The target is an IrrE N-terminal-like domain-containing protein from an unclassified Armatimonadota bacterium, possibly just one domain of it. The site is a patch of strands bordered by loops and helices, and the binder is a 79-residue minibinder.

Target sequence: MVQAPARGRVIWKGARAERALRQVRDRPELPLTTFDPSEVLEQMRIERVPEVTAPVPCFIGDISPLACILYDDEGSGTVLIHSLLNDPQTPLAVMKLIATHELLHLVARPEIIEGKSVSHPPAFRELERERCPEKLEAWTWIWDELGWYLSIDSDNERTYVRRGWREIPRRVQA

Starting binder sequence: SDDNKLTLIQVKKGKSNKITFDKKEIRAIAKQVSKNGEVNKDLFYDKAVDFLLKRFGKSPLGPFIPSIAKILVYMFSSI

The predicted pose of the binder on its target:
Amino acid sequence: MVQAPARGRVIWKGARAERALRQVRDRPELPLTTFDPSEVLEQMRIERVPEVTAPVPCFIGDISPLACILYDDEGSGTVLIHSLLNDPQTPLAVMKLIATHELLHLVARPEIIEGKSVSHPPAFRELERERCPEKLEAWTWIWDELGWYLSIDSDNERTYVRRGWREIPRRVQA
Amino acid sequence: SDDNKLTLIQVKKGKSNKITFDKKEIRAIAKQVSKNGEVNKDLFYDKAVDFLLKRFGKSPLGPFIPSIAKILVYMFSSI
Repeated sequence: MVQAPARGRVIWKGARAERALRQVRDRPELPLTTFDPSEVLEQMRIERVPEVTAPVPCFIGDISPLACILYDDEGSGTVLIHSLLNDPQTPLAVMKLIATHELLHLVARPEIIEGKSVSHPPAFRELERERCPEKLEAWTWIWDELGWYLSIDSDNERTYVRRGWREIPRRVQA
Repeated sequence: SDDNKLTLIQVKKGKSNKITFDKKEIRAIAKQVSKNGEVNKDLFYDKAVDFLLKRFGKSPLGPFIPSIAKILVYMFSSI
């Protein structure tokens, strides 16, 4: 049995638990990761994607995908990281994957293939394979530890965070 | 939980800023620029920039207003 039935969540019940939860919710949010996401993003830009010649802004928020990049008019962009990843348990390998992956969108843009826009064309996949050694390790952790929060749009190869994810307790792995 | 708030963390080297929006205000802008349930993204961007300039134009966030406006358009164009 992965876990004994339900009685183990006492800290989230009663007035004391509710007050503690409100105190956490009311504090200013800060990056909670063991690394600085902006430093990792800049490191990956310099080391792996030097075609991107200027620093790229980084934001954390309750977006829909696990991560994304928004293009600007100057050939650069803005990286967004889902708040789900803003956690001390998030490994550096995950941030390196995300940083490298999102920056590569600035180098290998979507293509029209057979009349459809393809976000991850062969050129992108080749660059990702060459430049992101953490891909397997990072995705393994993401699905093993965060899978309960996620859904896949297999048609678009996109991973989304489910609505209501903040109400789903973090799973303790056996 | 305040489901009516959008919070973004601007991540900078060694320093971060929290940005909070009332989702109703952003959705009202999106509605102003919508026709038949479809958002005019270019007009939404222009309105979002104006909205952000009024609130943050003189703050350290000023240089990032274009990026933040694009984020708002991205998040609120799927009405």

At the outset, binder strand 1 pairs with the target strand holding C58, F59 and I60, while binder helix 3 lies across target F59, L70, T78 and L80. Structures and changes in binding all come from computational prediction, not measurement. Each trial makes substitutions in the baseline, the best binder so far.

## Trial 1

K18E, S67Q and I68T are made together. Binder K18, in strand 2, grazes target R27 and E29. In helix 3, S67 and I68 rest on target F59, and S67 also hydrogen-bonds to target T78.

The variant is a much poorer predicted binder, with no reliable placement on the target. Glutamine may be too long for the serine's spot and threonine too polar beside F59, but the effects cannot be separated.

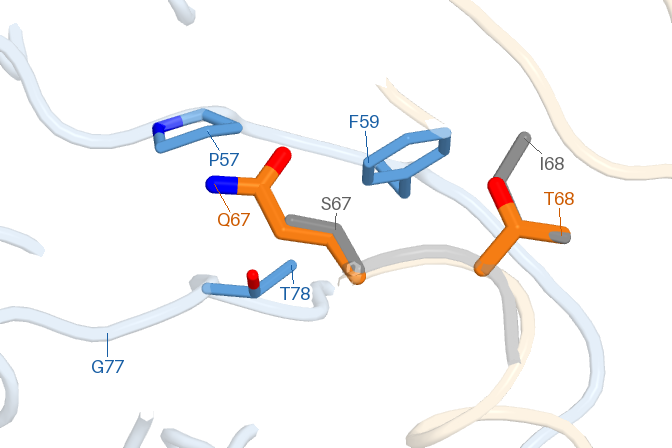
S67Q and I68T are overlaid on the baseline pose near target F59 and T78, with old side chains gray, new ones orange and target residues blue. The close-ups each come from a single predicted structure, whose polar contacts are dashed; the text counts only contacts that most of the models share.

## Trial 2

Q10M replaces a strand 1 residue lying against target F59. K13M replaces a loop residue that touches target E39 and hydrogen-bonds through its backbone to target S38.

This pair comes out far behind in the prediction, and its pose is uncertain. Both substitutions remove polar groups, which may matter beside S38 and E39.

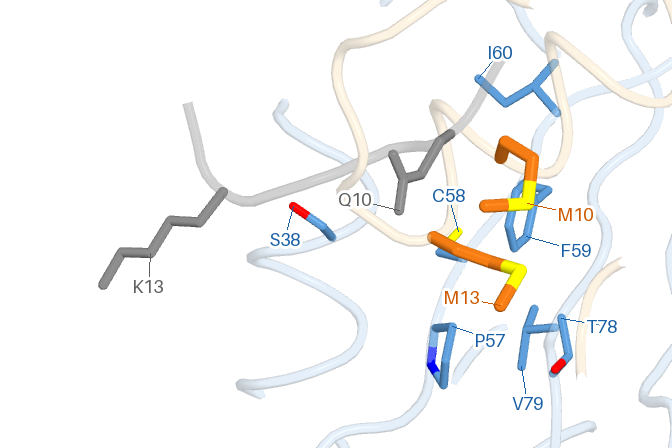
Q10M and K13M are overlaid near target S38, C58 and F59.

## Trial 3

K13H, S67K and K70L alter the loop contact with target S38 and E39, the hydrogen bond to target T78, and a helix 3 lysine that meets target Y71 and D72.

The result is a poorer predicted binder without a dependable pose. Crowding at position 67 or lost positive charge near the target's acidic residues could be responsible.

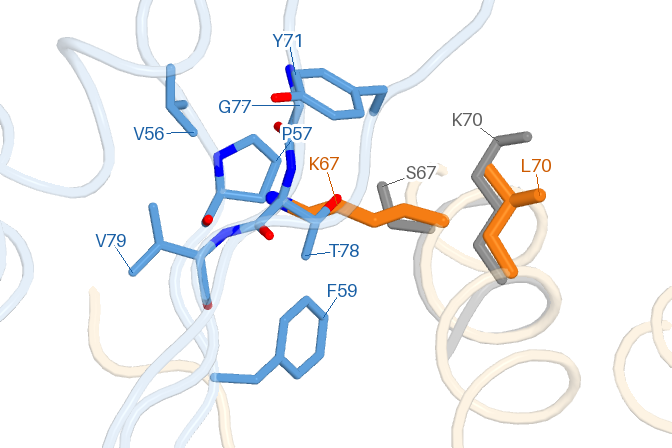
S67K and K70L are overlaid near target F59, Y71 and T78.

## Trial 4

S16E and K18R fall in strand 2, where S16 touches target P31 and K18 skims target R27 and E29. I68Y changes a contact with target F59.

In the prediction, the variant comes out far behind and has no settled position. Tyrosine may be too bulky against F59, though the strand substitutions could also contribute.

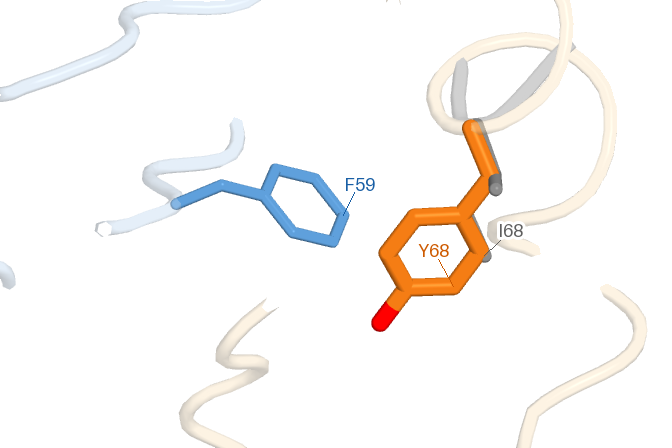
I68Y is overlaid beside target F59.

## Trial 5

Q10T shortens a side chain touching target F59. I71L reshapes the helix 3 residue nestled among target F59, L70, T78 and L80.

Together they make a much poorer predicted binder, with no trustworthy pose. Leucine is as hydrophobic as isoleucine, so any harm at position 71 probably concerns shape.

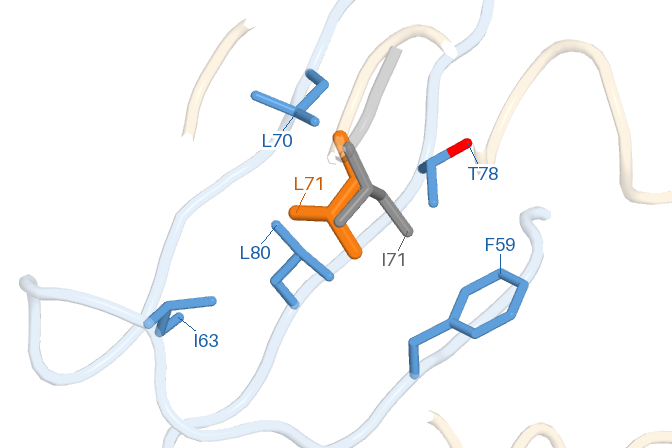
I71L is overlaid among target F59, L70, T78 and L80.

## Trial 6

K12D changes a strand 1 residue that brushes target D36 and S38. I71V and Y74Q change helix 3, where I71 sits between target F59 and L80, and Y74 covers target C68, L70 and L80.

The trio comes out far behind, and the prediction cannot place it reliably. Plausibly, the smaller side chains leave the hydrophobic patch underfilled, while aspartate brings like charge near D36.

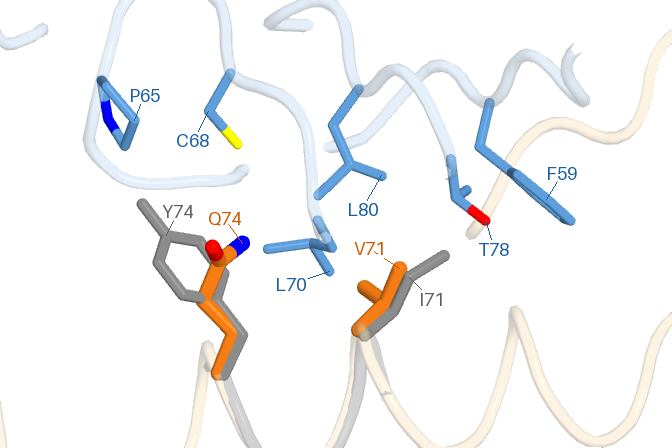
I71V and Y74Q are overlaid near target C68, L70 and L80.

## Trial 7

I71L now appears alone, at the contact with target F59, L70, T78 and L80.

It is a much poorer predicted binder, again lacking a clear pose. This substitution is enough to account for trial 5. Leucine branches one carbon farther from the backbone, so the result suggests a close fit around isoleucine.

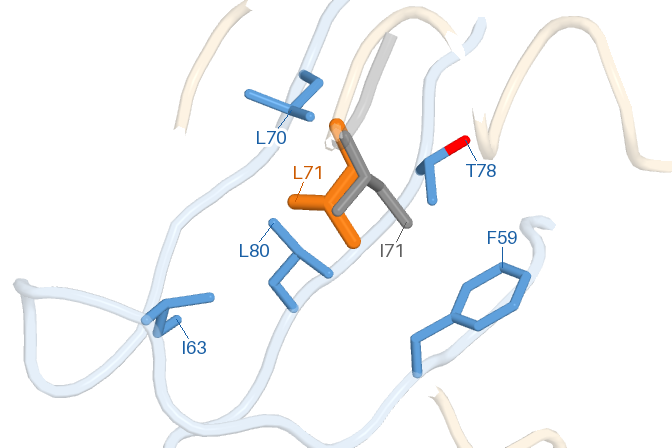
I71L is overlaid beside target F59, I63, L70 and L80.

## Trial 8

K13M is tested singly, in the loop that meets target S38 and E39.

The prediction puts it far behind, with an uncertain pose, so it could explain trial 2 by itself. Methionine can still form a backbone hydrogen bond, which points to lysine's charge near E39 as the likely loss. The largely neutral histidine of trial 3 fits that reading.

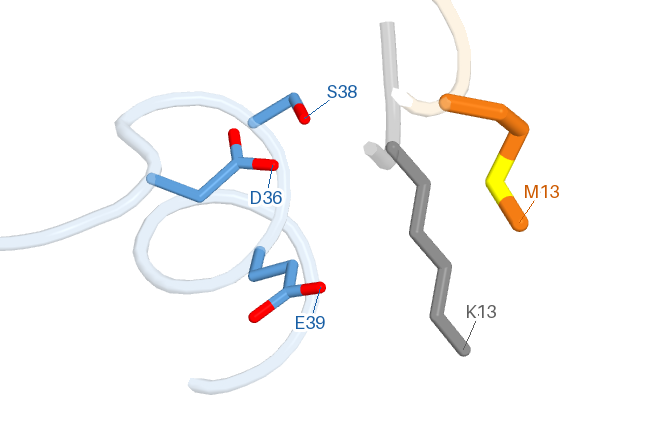
K13M is overlaid near target D36, S38 and E39.

## Trial 9

L8R, I9N and K12N all lie in strand 1. Binder L8 lightly touches target I60 and G61, and K12 target D36 and S38. I9 rests on target L30 and I60 and pairs with the I60 backbone.

This is a poorer predicted binder with no reliable pose. Asparagine at position 9 may weaken both the hydrophobic contact and the strand, although it is not tested alone.

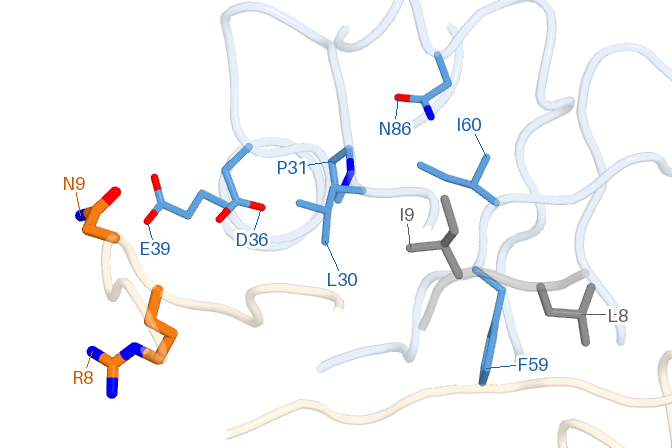
L8R and I9N are overlaid near target L30 and I60.

## Trial 10

V11R replaces a strand 1 valine that contacts target P37, S38, C58, F59 and I60 and pairs with the C58 backbone.

The variant comes out far ahead in the prediction and becomes the baseline. The pose shifts, and R11 lies along target L32, P37 and I60. It hydrogen-bonds to target T33 and the backbones of T33 and F35, while its own backbone bonds to target S38. Arginine's length and hydrogen-bond donors probably let it anchor a loop that valine cannot reach.

Elsewhere, binder K18 gains a salt bridge with target E29, and binder L61 meets target F59. Binder S16 leaves target P31, and binder K13 gives up target S38 and E39, so those contacts seem specific to the earlier pose.

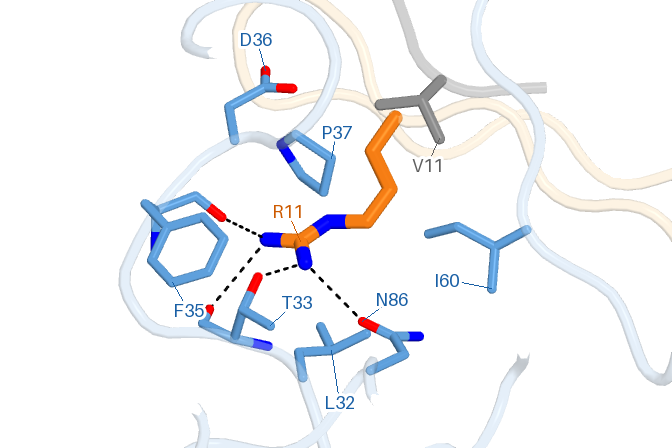
V11R is shown with target L32, T33, F35 and P37.

## Trial 11

N17Y changes a strand 2 residue with no lasting target contact.

It yields a poorer predicted binder and is dropped. Y17 stays off the target too. Binder S67 gains target P57 and binder L61 loses target F59, but the contacts offer no clear explanation.

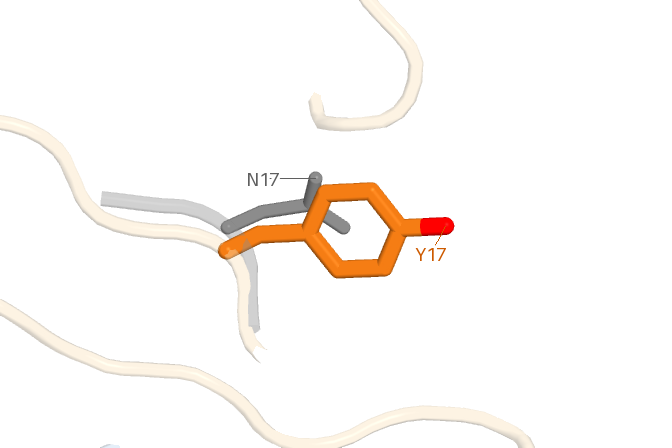
N17Y is shown with no target residue close enough to draw.

## Trial 12

Q10K, S16A and N17Y are combined. Binder Q10 lies against target F59, while neither S16 nor N17 holds a contact in the baseline.

The combination is a better predicted binder, and all three substitutions carry forward. K10 keeps F59 and adds hydrogen bonds to target S38 and the C58 backbone. A16 grazes target L32, and Y17 remains off the target. Binder I9, R11 and S67 pick up target I60, D36 and P57, respectively, while binder L61 loses F59.

Lysine's new bonds are a plausible source of the gain, especially as N17Y alone came out behind, but Q10K is not isolated.

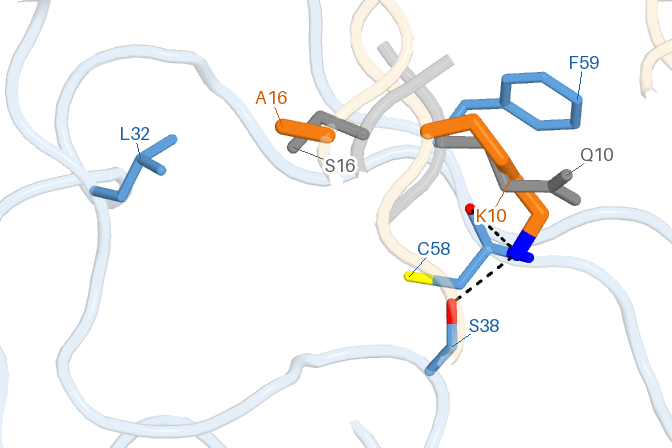
Q10K and S16A are shown with target L32, S38, C58 and F59.

## Trial 13

R11F replaces the arginine bonded to target T33 and F35. S67Q alters the serine bonded to target T78, and Y74K the ring over target C68, L70 and L80.

The variant comes out far behind in the prediction, without a dependable pose. Phenylalanine cannot make arginine's side-chain hydrogen bonds, glutamine may crowd T78, and lysine puts charge on a hydrophobic surface. Any of these could contribute.

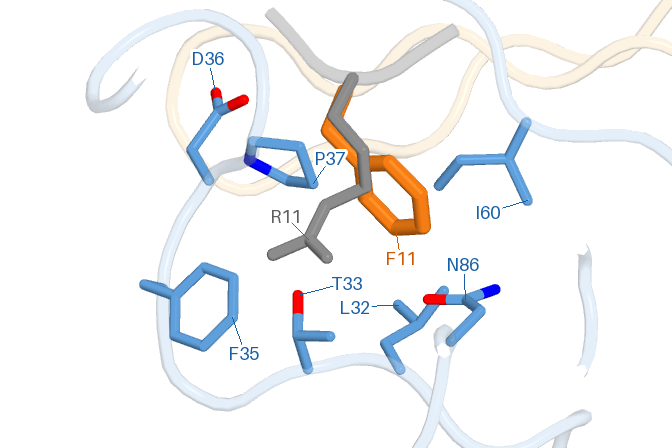
R11F is overlaid near target L32, T33 and F35.

## Trial 14

I71E and Y74V change neighboring helix 3 residues that together cover target F59, C68, L70, T78 and L80.

A much poorer predicted binder results, and its placement is uncertain. Burying glutamate is probably costly, and valine offers less surface than tyrosine.

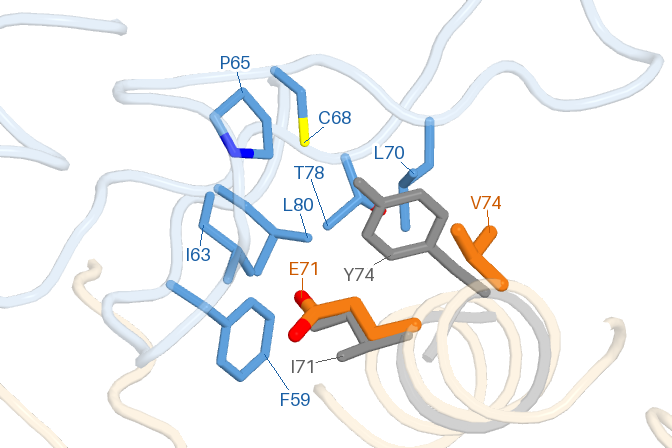
I71E and Y74V are overlaid near target F59, L70 and L80.

## Trial 15

K15I and T20V change strand 2 residues that have no persistent target contact.

The pair comes out ahead in the prediction and becomes the baseline. The pose shifts, but I15 only brushes target R9 and V20 stays clear, so direct contacts explain little. Isoleucine and valine both suit strands and may steady the binder's fold.

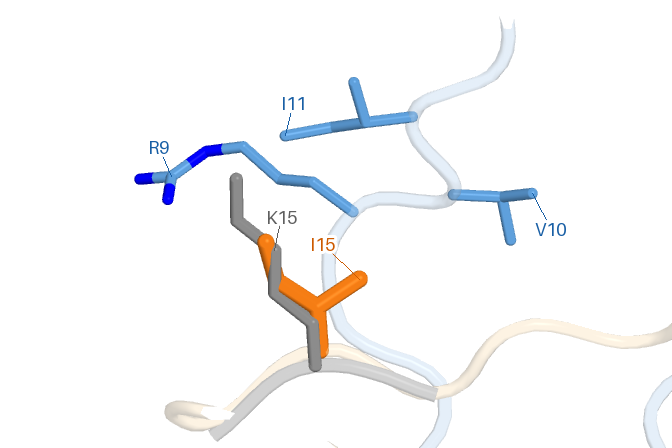
K15I is shown near target R9, V10 and I11, with the old binder laid onto the new pose.

## Trial 16

Y74I replaces the helix 3 ring resting on target C68, L70 and L80.

This is a much poorer predicted binder. In a shifted pose, I74 keeps only L70, and binder S67 stops packing against target T78, although binder K70 gains a salt bridge with target D72. Tyrosine's broad ring probably spans the patch better, consistent with the multiple substitutions that put glutamine, lysine or valine here.

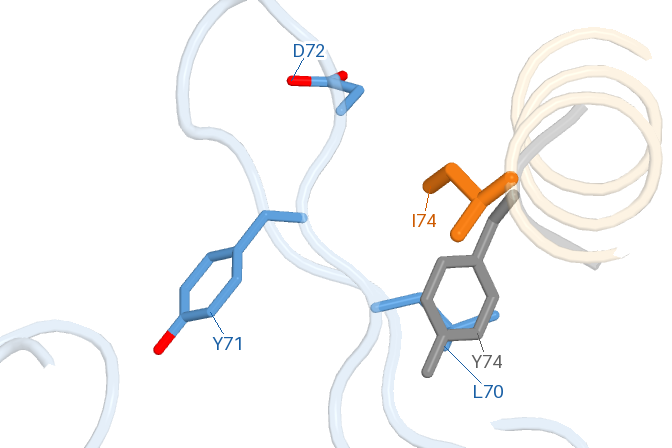
Y74I is shown near target L70, Y71 and D72, with the old binder laid onto the new pose.

## What the predictions favor

The best design comes from trial 15 and carries Q10K, V11R, K15I, S16A, N17Y and T20V. It is a much better predicted binder than the start, with a confidently modelled interface.

Final binder sequence: SDDNKLTLIKRKKGIAYKIVFDKKEIRAIAKQVSKNGEVNKDLFYDKAVDFLLKRFGKSPLGPFIPSIAKILVYMFSSI

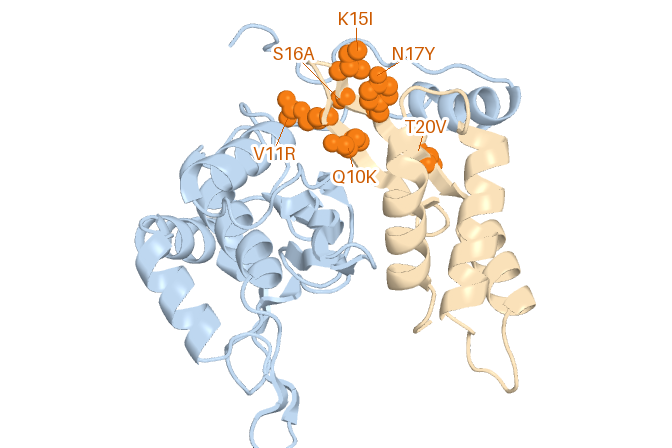
The final complex shows the target in pale blue, the binder in pale orange and side chains differing from the start as orange spheres.

On strand 1, the predictions favor a hydrophobic I9 paired with target I60, and long hydrogen-bond donors just after it. Binder R11, reaching the target loop at T33 and F35, has the clearest support. Binder K10, bonding to target S38 and C58, improves the prediction as part of a group.

On helix 3, they favor closely fitted packing. Binder F64 and I68 rest on target F59, M75 meets target I63, and the small S67 bonds to target T78. Position 71 prefers isoleucine even over leucine, and position 74 a broad aromatic ring across target C68, L70 and L80.

The predictions argue against reshaping I71 or shrinking Y74. More tentatively, since the evidence comes from combined substitutions, they discourage long side chains at 67, polar ones at 9 or 68, and charge on the target's hydrophobic patch.